Student: The target is a bacterial stress-response A/B barrel domain-containing protein, and the site spans helices, strands and nearby loops. The binder is a nanobody.

Target: MAKRIILYNLAEHMTDEAFKEYVTSEKGPLINRLPGVKKYELVKITGAMGGKSPYNYAGIVHLSNAEEFDQKATKTKEYQDFLKKFMPMAKDMIMLSGEEIF

Starting binder: QVQLVESGGGLVQAGGSLRLSCAASGFTLGDYLTAWFRRAPGKEREFVAAIFPERDDTFYTDSVKGRFTISRDHAKNTVSLQMNSLRPEDTAVYYCAAFRLGWLPKPGERPLYWGQGTRVTVSA

How do they meet?

Tutor: All structures and outcomes here are computed predictions, not measurements. Numbering is sequential along each chain. The binder's L33, F47, F52 and F59 cover a target helix from Q80 to P88, while its F99 and W103 reach the strands. Binder E44 and D57 form salt bridges with target K91 and K84, respectively. Each variant is compared with the parent, the best design so far.

Student: In CDR2, E54 forms a salt bridge with target K75. What does E54Q do?

Tutor: Predicted binding is about the same, so the parent stays. The neutral glutamine has no lasting target contact, suggesting that the bridge contributes little.

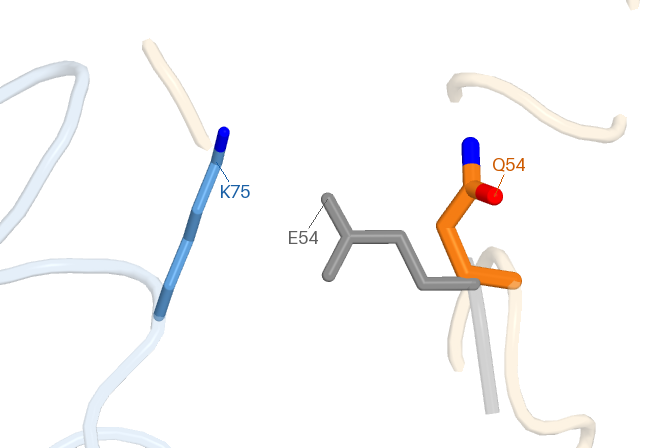
E54Q near target K75, with the old side chain gray, the new one orange and target residues blue. Throughout, dashed lines are the polar contacts of just the one model drawn; some don't hold up in repeat predictions, and the text doesn't count them.

Student: Binder F52, also in CDR2, rests against target Q80, L83 and K84. What about F52L?

Tutor: Predicted binding is weaker. No reliable pose emerges, so it is only an inference that leucine covers the helix less well than the ring.

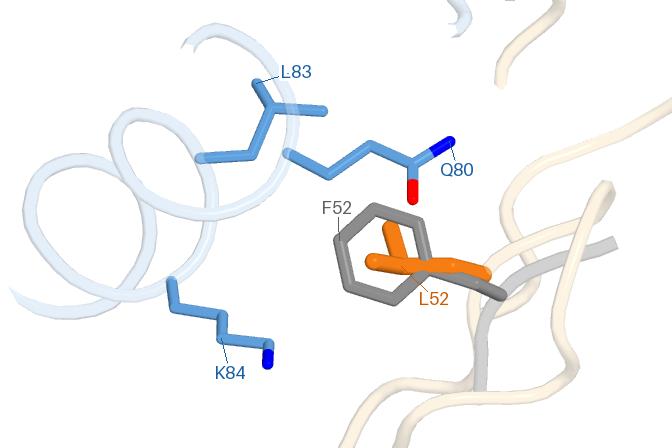
F52L with target Q80, L83 and K84.

Student: In CDR3, W103 touches target R4, I6, M95 and L96. How does W103L fare?

Tutor: It leaves predicted binding essentially unchanged. Leucine meets target R4 and L63, and its backbone hydrogen-bonds to D70. Binder L101 and G102 also gain contacts with target L83 and R4, so the loop may compensate for the missing ring.

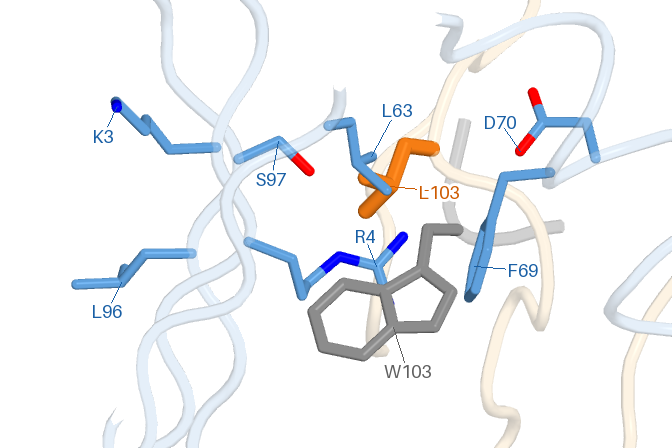
W103L with target residues including R4, L63, D70 and L96.

Student: F59 in CDR2 lies against target L83, K84 and M87. And F59Y?

Tutor: This mutation weakens predicted binding, and the binder's placement becomes uncertain. Perhaps the added hydroxyl fits poorly against a largely nonpolar patch.

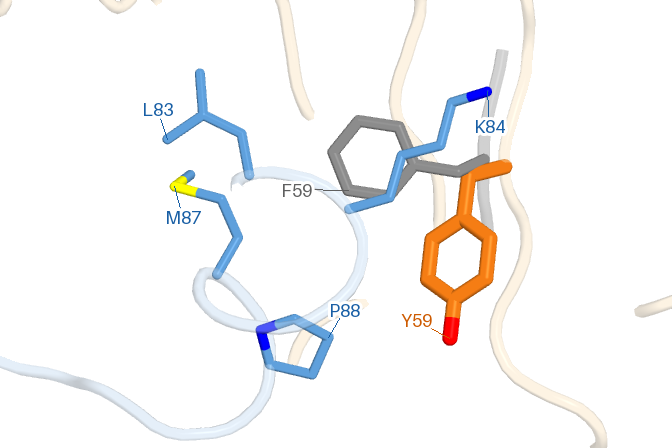
F59Y with target L83, K84, M87 and P88.

Student: R55 in CDR2 has no consistent target contact. What happens with R55N?

Tutor: Predicted binding is stronger, and this becomes the parent. N55 hydrogen-bonds to target Q80, and binder L101 gains contact with target T74. The short amide probably suits Q80 better than a long, flexible arginine does.

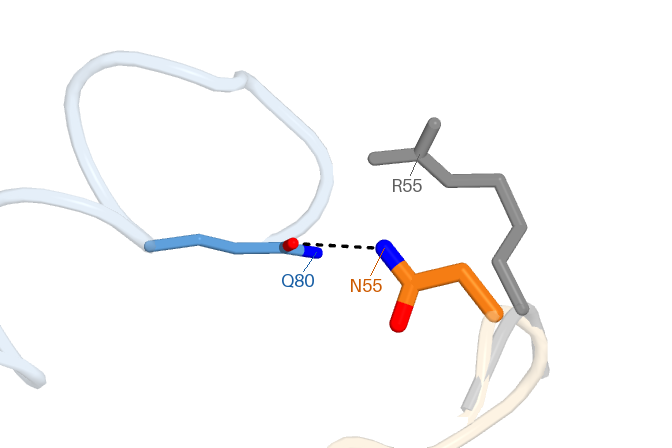
R55N with target Q80.

Student: Binder W103 now touches target R4, I6 and M95. What about W103E?

Tutor: There is little change in predicted binding. The glutamate's backbone hydrogen-bonds to target D70, while binder L104 loses its packing there. Again the ring seems dispensable, though the parent keeps it.

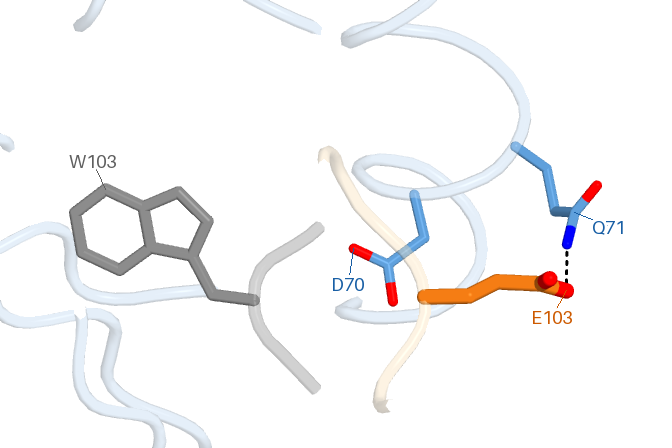
W103E near target D70 and Q71, with the old binder laid onto the new pose.

Student: In CDR1, L33 contacts target M87. What does L33R do?

Tutor: Predicted binding is far weaker, with no dependable pose. A likely cause is the cost of placing a charge beside the nonpolar methionine.

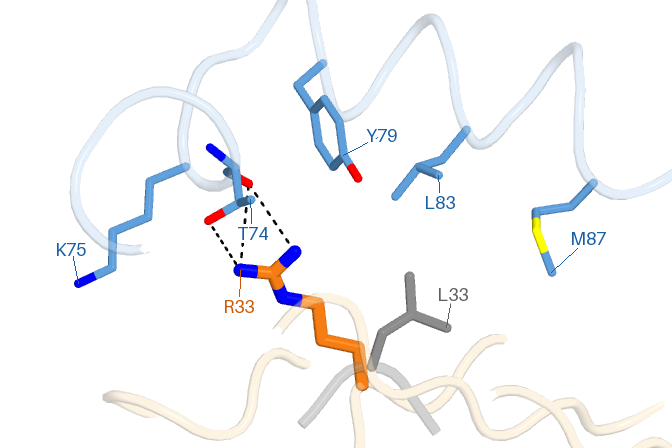
L33R with target residues including Y79, L83 and M87.

Student: L104 in CDR3 sits against target A66, E67 and D70. How does L104T compare?

Tutor: It strengthens predicted binding, making R55N/L104T the parent. Threonine hydrogen-bonds to target D70, and its hydroxyl plausibly suits this acidic stretch better than a greasy leucine.

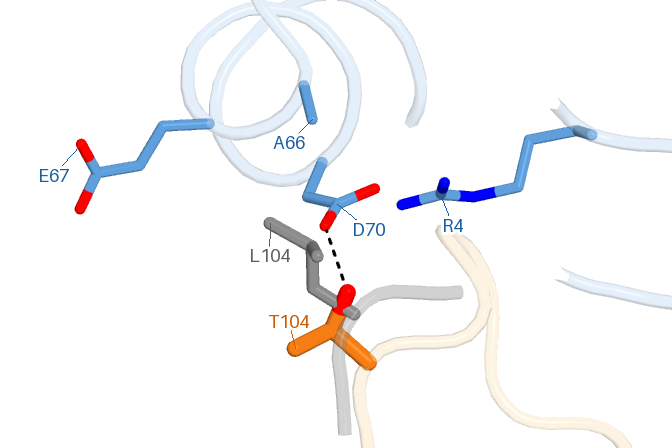
L104T with target R4, A66, E67 and D70.

Student: G102 in CDR3 only grazes target R4, D70 and T74. What does G102A do?

Tutor: Predicted binding holds level. Alanine rests on target D70, and the backbones of binder W103 and T104 hydrogen-bond to it, but these additions bring no evident benefit.

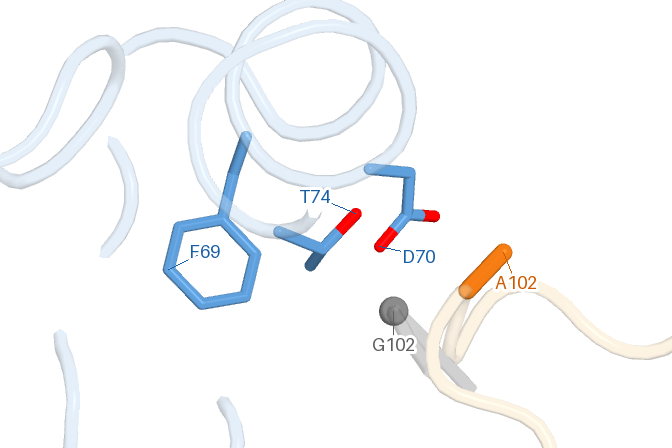
G102A with target F69, D70 and T74.

Student: And G102N, at the same glycine?

Tutor: Predicted binding is again similar. Asparagine also meets target D70. Binder W103 gains target L96 while binder L101 loses target T74, possibly an even trade.

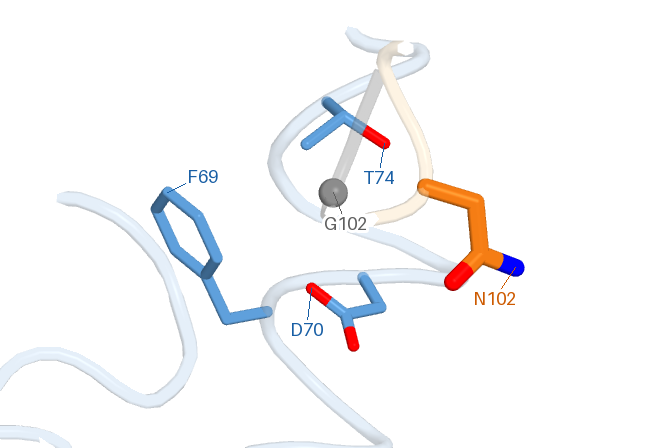
G102N with target F69, D70 and T74.

Student: T58 in CDR2 just brushes target K84. What about T58I?

Tutor: The result is weaker predicted binding. Isoleucine makes no persistent target contact, and the contacts do not explain the loss.

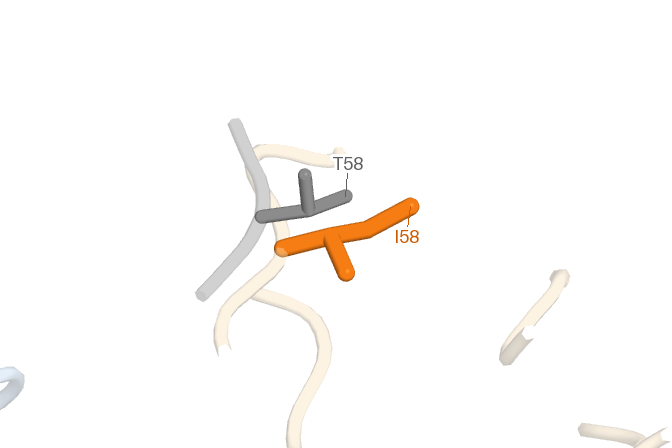
T58I, with no target residue close enough to be drawn.

Student: Binder F52 still covers target Q80, L83 and K84. How does F52L fare in this parent?

Tutor: Predicted binding is weaker here too. Leucine retains only target Q80. Binder W103 and T104 gain contacts, but apparently cannot make up for the lost coverage of the helix.

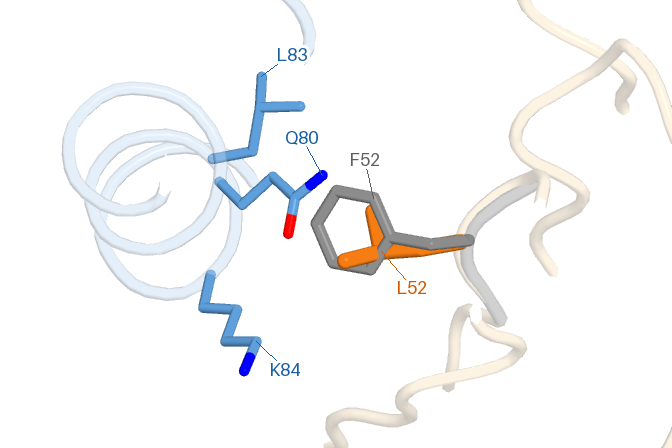
F52L with target Q80, L83 and K84.

Student: And F52G, which removes that side chain altogether?

Tutor: Predicted binding becomes much weaker. Glycine holds none of those contacts, and the pose shifts: binder L33 moves from target M87 to L83, binder F37 meets target M87 and P88, and binder E44 and F47 lose some packing. Together with the leucine variants, this suggests that the ring helps seat the binder.

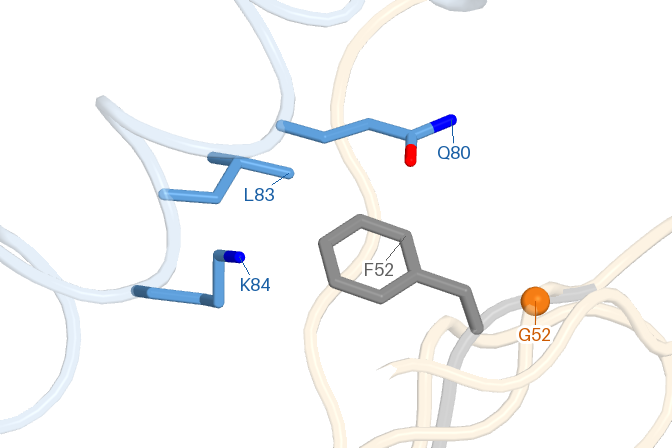
F52G with target Q80, L83 and K84.

Student: Back at binder F59, against target L83, K84 and M87, what does F59I do?

Tutor: It gives weaker predicted binding. Isoleucine keeps only target K84, although binder W103 gains target L96. Since tyrosine also loses out, this position seems to prefer a flat, wholly nonpolar ring.

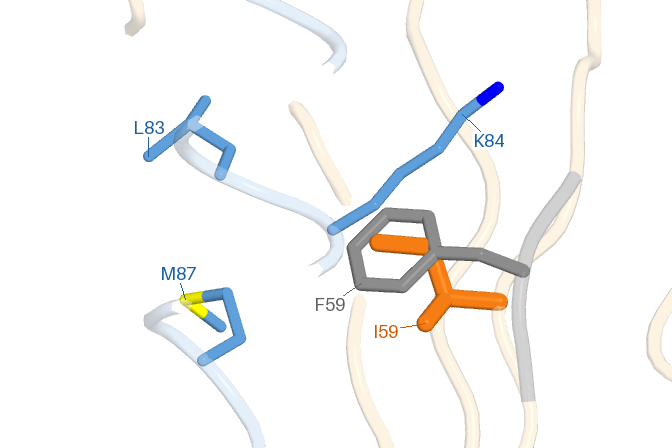
F59I with target L83, K84 and M87.

Student: Binder G102 still only skims target R4, D70 and T74. What about G102R?

Tutor: Predicted binding is stronger, and the mutation joins the parent. R102 lies against target D70, and the backbones of binder R102 and R100 hydrogen-bond to target R4, although R100 brings a like charge near it. Binder F37 gains target M93, while binder L33 loses target M87 and binder W103 loses target I6 and M95. Alanine and asparagine touch D70 without benefit, so arginine's charge or the accompanying rearrangement may be what matters.

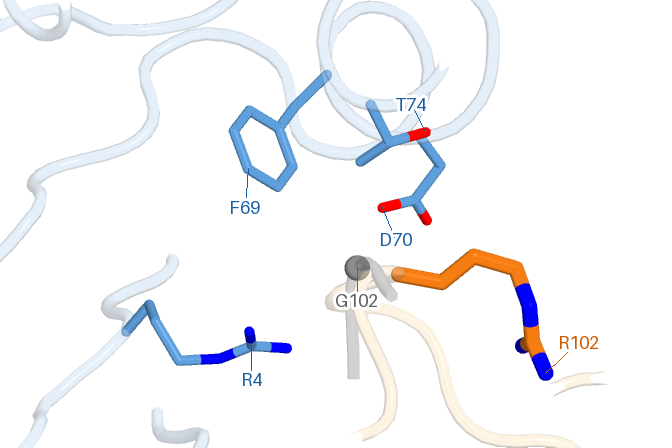
G102R with target R4, F69, D70 and T74.

Student: L112 in CDR3 rests on target I94 and M95. How does L112F compare?

Tutor: Predicted binding is far weaker. Phenylalanine finds no stable contact, and the binder shifts. Its L33 and W103 gain contacts, but its F37 and F99 lose target M93, and F99 also loses target M95. The ring is probably too bulky to fit against this strand.

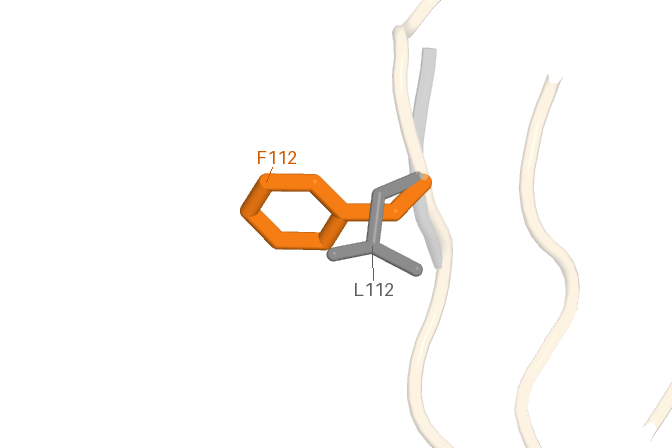
L112F, with the old binder laid onto the new pose and no target residue close enough to be drawn.

Student: Which design is best overall?

Tutor: R55N/G102R/L104T, with far stronger predicted binding than the start and a confidently modelled interface.

Final binder: QVQLVESGGGLVQAGGSLRLSCAASGFTLGDYLTAWFRRAPGKEREFVAAIFPENDDTFYTDSVKGRFTISRDHAKNTVSLQMNSLRPEDTAVYYCAAFRLRWTPKPGERPLYWGQGTRVTVSA

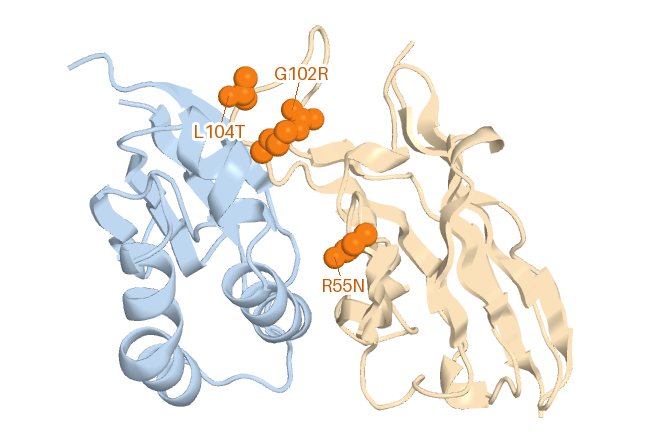
The final complex, with the target pale blue, the binder pale orange and the side chains changed by R55N/G102R/L104T as orange spheres.

Student: What does this target want from a binder?

Tutor: The predictions favor phenylalanines at binder positions 52 and 59 over the target helix around L83 and K84, and leucine at 112 against target I94 and M95. Binder F37, F47 and F99 add nonpolar packing around target M87. Beside that core, the predictions favor polar partners: binder N55 for target Q80, and binder R102 and T104 for target D70.

On the binder, positions 54 and 103 tolerate the replacements tried, though those precede the broader contacts W103 makes in the final design. The predictions argue against shrinking F52, putting tyrosine or isoleucine at 59, or introducing arginine at 33, isoleucine at 58 or phenylalanine at 112.